Scientist: The target is a tellurium resistance protein from Actinomycetes: MGIDLAKGGSVALAEATETLTHITVGLGWDPNRPGGEEFDLDASAIALQENDRAPSLSYFVYYNNLSSPRGEIVHRGDNLTGEGAGDDEQIDVRLDLLSSAITRIVFPVSIHNADYRHQSFGDVHGAYIRVVNTDTGDELVRYDLSSTAARDTSMLFGELHRDSGGWHFRALGEGGIAGLAQIARGYGLDV

The starting minibinder is: SYEEFLRAIRQMNLEQLKRLFRILKGYRDRAKAEGDAEAQHHFAHLVHKTAIQIRRVIREEEAQ

Predicted complex (target, then binder):
């Protein structure tokens, strides 16, 4: 059932006749690096308004801010009862609770201490982002990252975006060397 | 050190990891209640990495 996307690909998450209200964004990677230390990735979500700015720090969801104000976006960092087998990190999105002002959600991932560890996304294998219908357990879409330039230490894995036709997922795979704080500042957050 | 922490949790079994996870959540929650943002951030990060390791161990045990 699920759709495999290439970088830059996009797909609607539901047909016009379907109701989709609750999804789980799953992320994973192969932690092993031949000849080196394991990869240490941190996944996050930033909700954005049409002007590409987050409404507040409360909508920067990551390990130190596990939930947006109304539970619209929840990082499952504390939840060991998670039933998303196979994912290293999971972020729940209640599409039905999102204010109409929120038109995008981006999913940045950074490598912790990348410079000290001499690590980059160029060496990361098995990295992916996928979207699951939380109510049915069906995988709707998956994007497997390919190798990138050796110096990229952060990456936008993908994004959710809505328009008049509903919510869509876009595979991004857009790398860089900005740290997570710099990425968040680019979306208007004072971090 | 953080690197020593990561190496340590890789050696732990599931029971040890779950005990550590509860302890670290307690430290994080206490730091938050005391308004110690630096300590809160520190322990929140350790909770996060312990959770990832727990999920990994569960997956490995289920694959056997």
């Amino acid at each position: 059932m699920g759709i495999d996307l290439a970088k830059g690909g996009s797909v609607a998450l539901a047909e016009a006749t379907e109701t989709l209200t609750h999804i789980t964004v799953g992320l994973g990677w192969d932690p092993n690096r031949p000849g080196g230390e394991e990869f240490d990735l941190d996944a996050s979500a930033i909700a954005l308004q049409e002007n590409d700015r987050a409404p507040s720090l409360s909508y920067f969801v990551y390990y130190n801010n596990l939930s947006s104000p109304r539970g619209e976006i929840v990082h499952r960092g504390d939840n060991l009862t998670g039933e998303g087998a196979g994912d290293d990190e999971q972020i729940d999105v209640r599409l039905d609770l999102l204010s109409s002002a929120i038109t995008r959600i981006v999913f940045p991932v950074s490598i912790h201490n990348a410079d000290y560890r001499h690590q980059s996304f160029g060496d990361v294998h098995g990295a992916y982002i996928r979207v699951v219908n939380t109510d049915t357990g069906d995988e709707l879409v998956r994007y497997d990252l390919s190798s990138t330039a050796a110096r990229d230490t952060s990456m936008l894995f993908g994004e959710l975006h809505r328009d008049s036709g509903g919510w869509h997922f876009r595979a991004l795979g857009e790398g860089g060397i900005a740290g997570l704080a710099q990425i968040a500042r680019g979306y208007g957050l004072d971090v | 050190s953080y690197e020593e922490f990561l190496r340590a949790i890789r050696q732990m079994n599931l029971e040890q990891l779950k005990r550590l996870f509860r302890i670290l959540k307690g430290y994080r929650d206490r730091a938050k209640a005391e308004g110690d943002a630096e300590a809160q951030h520190h322990f929140a990060h350790l909770v996060h990495k312990t959770a990832i390791q727990i999920r990994r161990v569960i997956r490995e045990e289920e694959a056997q």

All structures and binding effects discussed here are predicted by computation rather than measured.

The first variant is Q40T. Binder Gln40 only grazes target Asn64. What happens?

Colleague: Predicted affinity is essentially unchanged. Threonine also just brushes Asn64, suggesting that neither side chain contributes much. The starting sequence remains the working design.

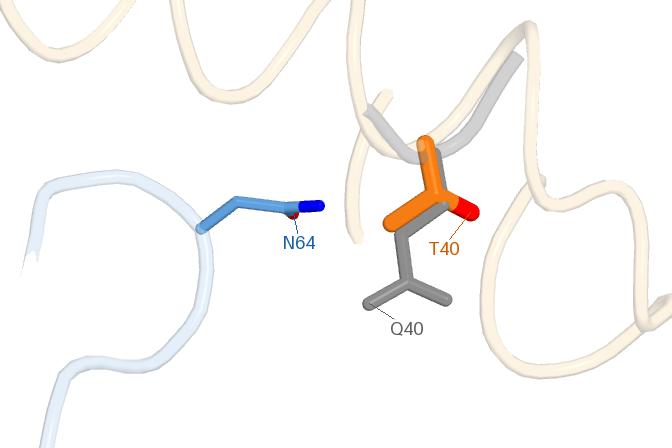
Q40T beside target Asn64, with the old side chain gray, the new one orange and target residues blue. In every panel, a dashed line is a polar contact in that particular model; a bond that most other predictions lack is treated as absent in the text.

Scientist: What about F21L? Binder Phe21, on helix 2, rests against target Asp78 and Leu80.

Colleague: It performs about equally in silico and is not kept. Leucine reaches both residues, so an aromatic ring seems unnecessary for covering this patch.

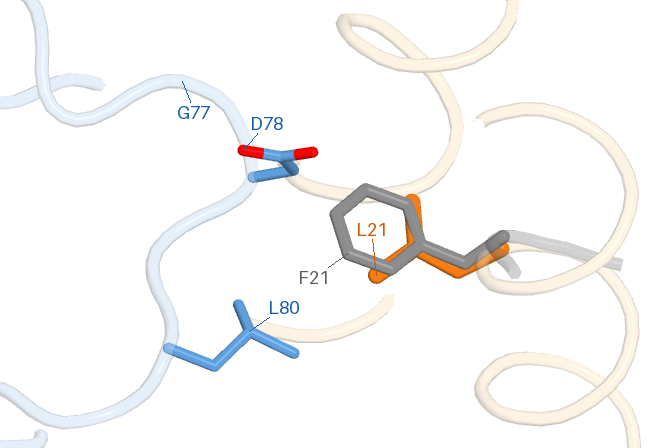
F21L with target Gly77, Asp78 and Leu80.

Scientist: Next is H45M+R56K, on helix 3. Binder His45 touches target Tyr63 and His112, while binder Arg56 meets target Pro31.

Colleague: The pair is expected to reduce affinity. Both replacements keep those contacts, and Lys56 adds a salt bridge to target Glu38. However, binder His48 and Arg59 lose hydrogen bonds to target Glu89 and Asp87, respectively, which may outweigh the gain.

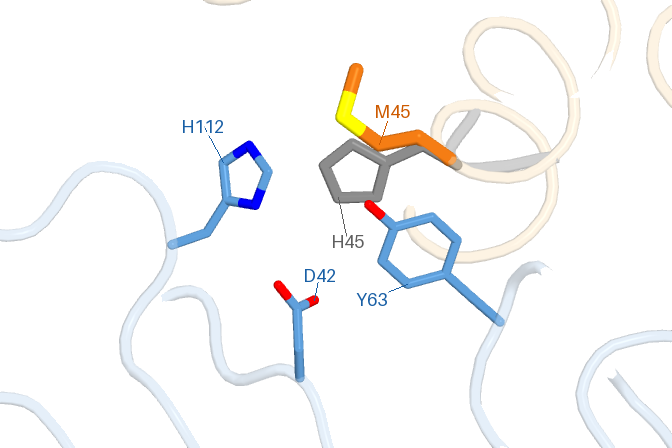
H45M with target Asp42, Tyr63 and His112.

Scientist: And H45K alone, replacing that same histidine beside target Tyr63 and His112?

Colleague: Modelled affinity holds steady, and the working design stays. Lys45 lies against Tyr63, hydrogen-bonds to His112 and forms a salt bridge with target Asp42. Binder His48 loses its hydrogen bond to Asp42, so one polar interaction may simply replace another.

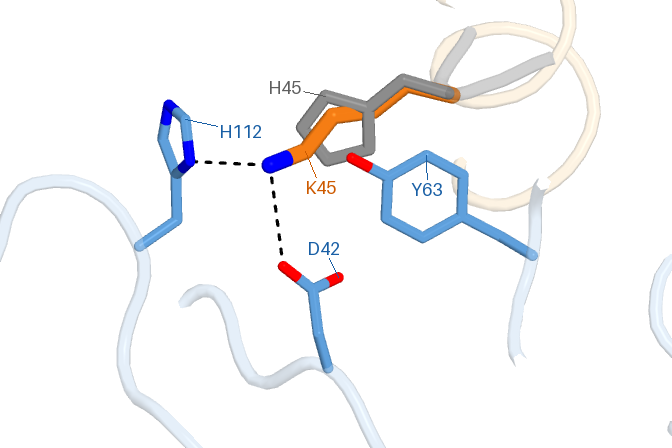
H45K with target Asp42, Tyr63 and His112.

Scientist: Binder Ala44 sits against target Asn64. How does A44W fare?

Colleague: It underperforms in silico. Tryptophan reaches target Tyr63, Leu66, His75 and Gly77, but the binder shifts, and its Tyr2, Glu3 and Arg10 lose interactions with target His112, Arg117 and Glu38. The bulky ring probably cannot fit without disturbing helix 1's placement.

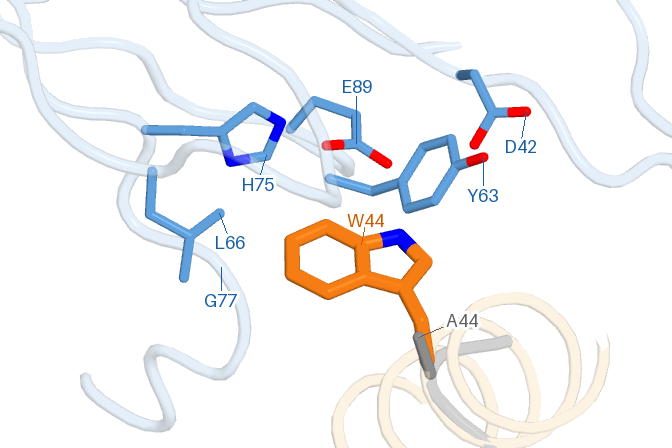
A44W with the old binder laid onto the new pose, near target Tyr63, Leu66, His75 and Gly77.

Scientist: L6Q changes binder Leu6, which lightly brushes target Asp40 and Arg117. What follows?

Colleague: No real change in affinity is expected, so leucine stays. Glutamine hydrogen-bonds to Arg117, but that bond may only repay the cost of taking polar groups away from water.

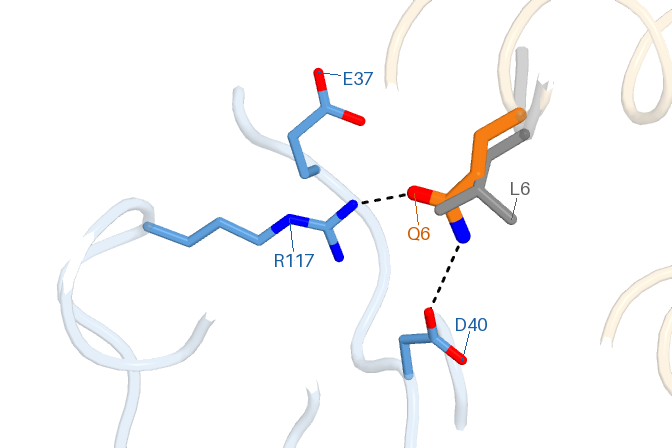
L6Q with target Glu37, Asp40 and Arg117.

Scientist: Consider F21D+H45M. Binder Phe21 covers target Asp78 and Leu80, and binder His45 meets target Tyr63 and His112.

Colleague: This variant is expected to reduce affinity. Met45 keeps both neighbours, but Asp21 hardly reaches its own. Losing nonpolar cover and bringing a negative charge near Asp78 are plausible costs, though the methionine may share responsibility.

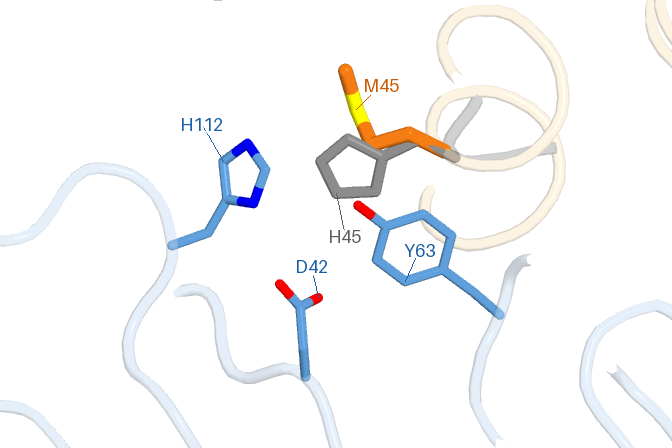
H45M with target Asp42, Tyr63 and His112.

Scientist: What does Y2T do? Binder Tyr2 lies against target Asp40 and His112, hydrogen-bonding to the aspartate.

Colleague: It comes out level in silico and is not adopted. Threonine keeps only the packing against Asp40. Binder His45 picks up a hydrogen bond to that aspartate, perhaps compensating.

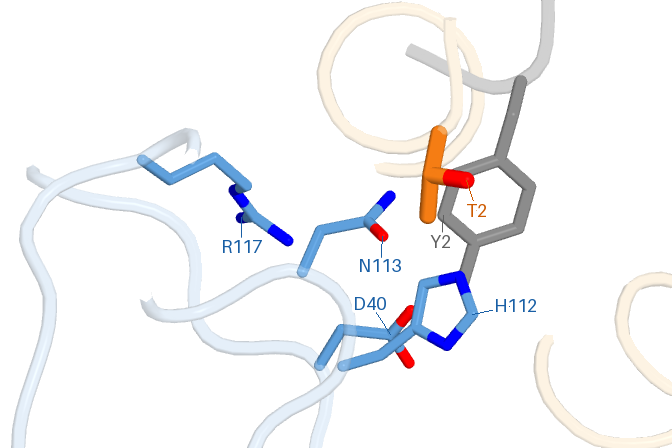
Y2T with target Asp40, His112, Asn113 and Arg117.

Scientist: Now F21Y+Q40M, changing the binder's phenylalanine on target Asp78 and Leu80 and its glutamine skimming target Asn64.

Colleague: Together they underperform in silico. Tyr21 retains the packing and hydrogen-bonds to Asp78's side chain and backbone, while Met40 stays marginal. Binder His48 loses its hydrogen bond to target Asp42, but the contacts do not clearly explain the decline.

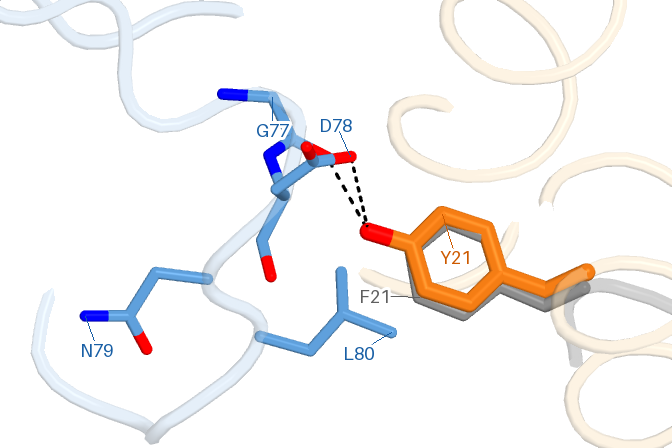
F21Y with target Gly77, Asp78, Asn79 and Leu80.

Scientist: How about H48M+Q53R? Binder His48 hydrogen-bonds to target Asp42 and Glu89 and touches target Tyr63. Binder Gln53 has no lasting contact.

Colleague: The pair is expected to enhance affinity and becomes the working design. Met48 gives up the hydrogen bonds and settles against target Tyr63, His75 and Gly77. A flexible nonpolar chain probably suits those rings and the exposed glycine backbone. Arg53 does not engage the target, although an indirect contribution cannot be excluded.

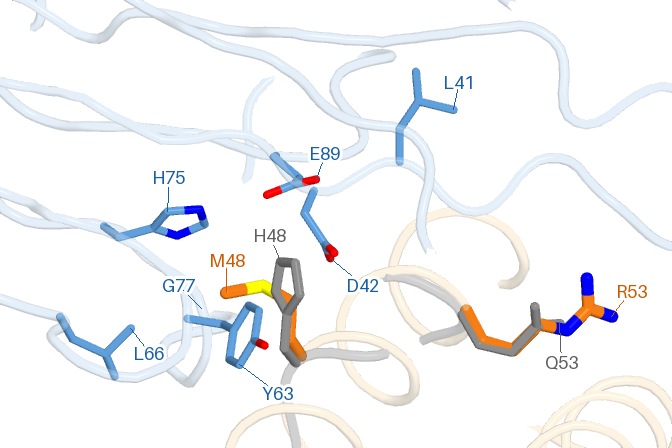
H48M+Q53R with target Asp42, Tyr63, His75, Gly77 and Glu89.

Scientist: Next comes E3D+K49F. Binder Glu3 pairs with target Arg117 near the like-charged Glu37. Binder Lys49 forms salt bridges with target Asp40 and Asp42 and hydrogen-bonds to the backbone of target Leu41.

Colleague: It is expected to reduce affinity sharply, and no reliable bound arrangement emerges. Phenylalanine can supply neither lysine's charge nor its hydrogen bond, a likely problem among these acids, though shortening Glu3 may also matter.

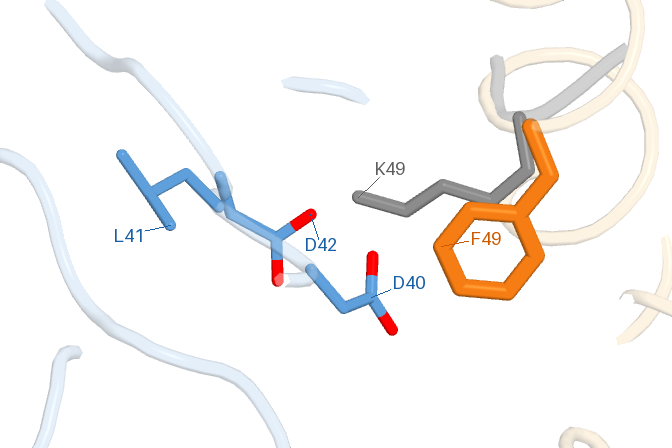
K49F laid onto the earlier design's pose, with target Asp40, Leu41 and Asp42.

Scientist: And H45L+I52R? Binder His45 now hydrogen-bonds to target Asp42 besides touching Tyr63 and His112. Binder Ile52 rests on target Asp88 and Glu89.

Colleague: This outperforms the working design in silico, and both mutations carry forward. Leu45 preserves the contacts with both rings. Arg52 lies against target Trp29, forms salt bridges with target Asp40 and Glu89, and hydrogen-bonds to the target's Leu41 backbone. A long, positive side chain plausibly suits this acidic area better than isoleucine, but neither mutation is assessed alone.

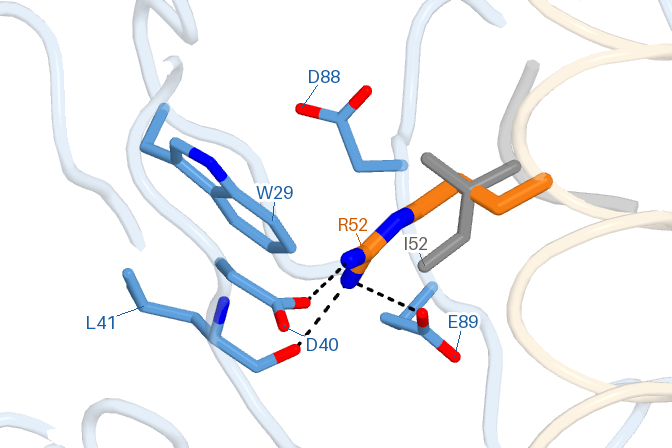
I52R with target Trp29, Asp40, Leu41, Asp88 and Glu89.

Scientist: What of M48Q+K49A? Binder Met48 contacts target Tyr63, His75 and Gly77, while binder Lys49 engages target Asp40, Leu41 and Asp42.

Colleague: It underperforms by a wide margin in silico. Gln48 keeps Tyr63 and hydrogen-bonds to Asp42, but leaves His75 and Gly77. Ala49 makes no consistent contact. Losing both packing and salt bridges probably explains the drop.

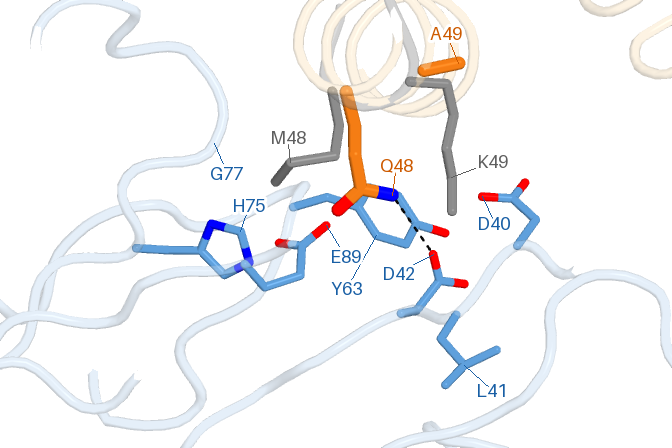
M48Q+K49A with target Asp40, Asp42, Tyr63, His75 and Gly77.

Scientist: Take R10Y+R55Q. Binder Arg10 forms a salt bridge with target Glu38, and binder Arg55 hydrogen-bonds to the target backbone at Gly77 and Asp88.

Colleague: These mutations are expected to reduce affinity greatly, and the binder cannot be placed with confidence. Removing two positive charges facing an acidic surface, along with arginine's reach, is a plausible cause. Their separate effects are unknown.

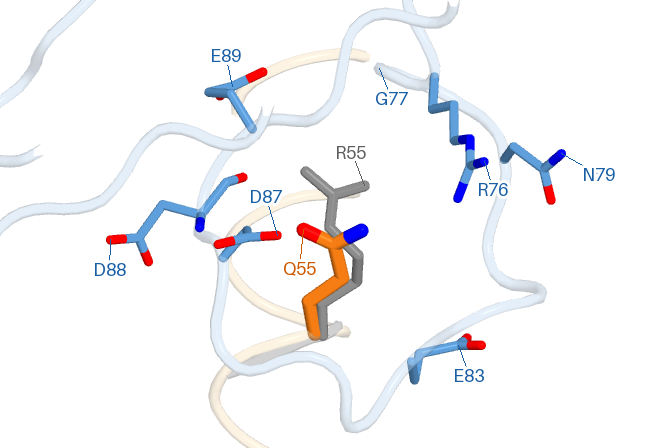
R55Q laid onto the earlier design's pose, with target Gly77, Asn79 and Asp88.

Scientist: How does L45A+R56L do? Binder Leu45 touches target Tyr63 and His112. Binder Arg56 meets target Pro31 and now pairs with target Glu38 and Asp88.

Colleague: In silico, it heavily underperforms the working design. Ala45 keeps only Tyr63, and Leu56 merely skims Glu38. Binder Lys49 also loses its bond to the target's Leu41 backbone. Reduced packing and lost charge pairing may both contribute.

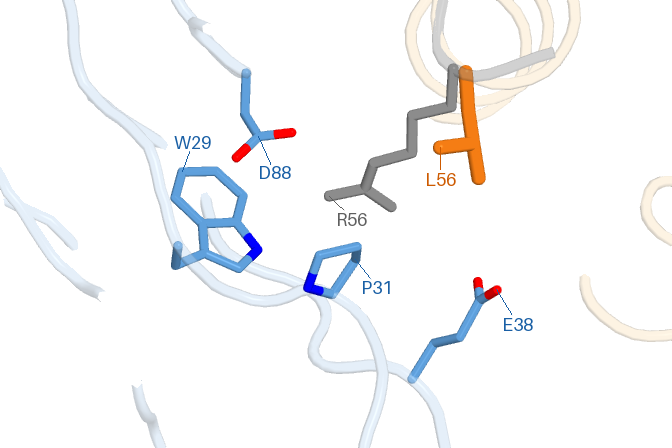
R56L with target Trp29, Pro31, Glu38 and Asp88.

Scientist: And V47T? Binder Val47 has only glancing contact with target Asp78.

Colleague: It is expected to enhance affinity and joins the working design. Threonine still scarcely reaches Asp78. Binder Arg55 gains contact with target Leu80, while binder Arg59 loses a hydrogen bond to the target's Gly86 backbone. These changes offer no clear explanation.

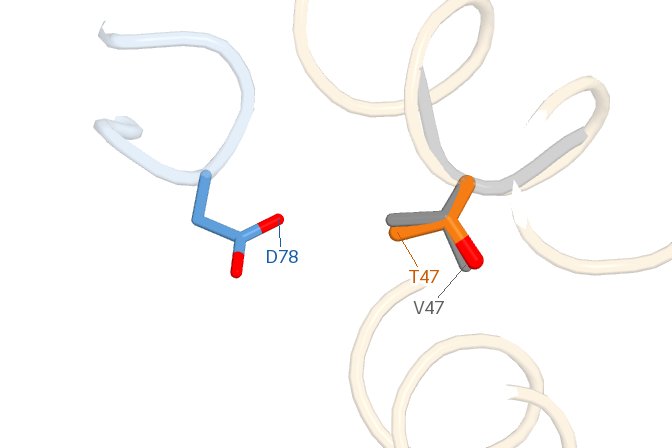
V47T beside target Asp78.

Scientist: Which design is best overall?

Colleague: The one carrying H45L+V47T+H48M+I52R+Q53R, which far outperforms the start in silico and has a confidently predicted interface: SYEEFLRAIRQMNLEQLKRLFRILKGYRDRAKAEGDAEAQHHFALLTMKTARRIRRVIREEEAQ

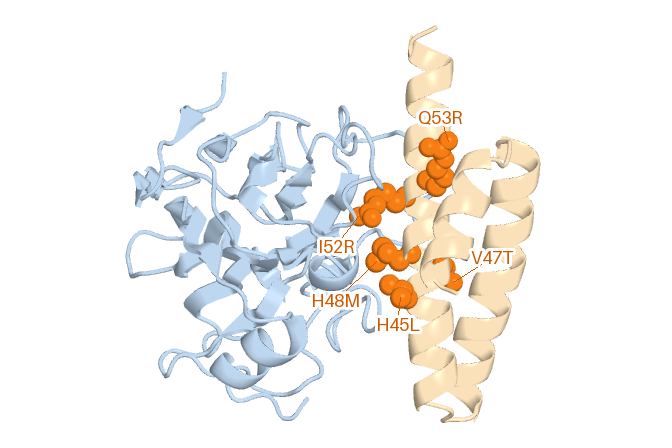
The final complex, with the target pale blue, the binder pale orange and side chains that differ from the start as orange spheres.

Scientist: So what does this target want from a binder?

Colleague: The predictions favor long, positive side chains along helix 3. Binder Lys49, Arg52, Arg56 and Arg59 meet the acidic surface formed by target Glu38, Asp40, Asp42, Asp88 and Glu89, while binder Arg55 bonds to the target backbone. From the other helices, Arg7, Arg10 and Arg28 add salt bridges.

Beside those charges, they favor medium-sized nonpolar residues, with binder Leu45 and Met48 around target Tyr63, and phenylalanine or leucine at binder position 21 against target Leu80. Alanine suits binder position 44 and threonine 47, while positions 2, 6 and 40 each tolerate a substitution.

They argue against a bulky ring at 44 and against removing positive charge at 10, 49, 55 or 56, although the evidence on charge comes from paired mutations. An extra hydrogen bond or salt bridge does not by itself ensure higher predicted affinity, particularly when another is lost nearby.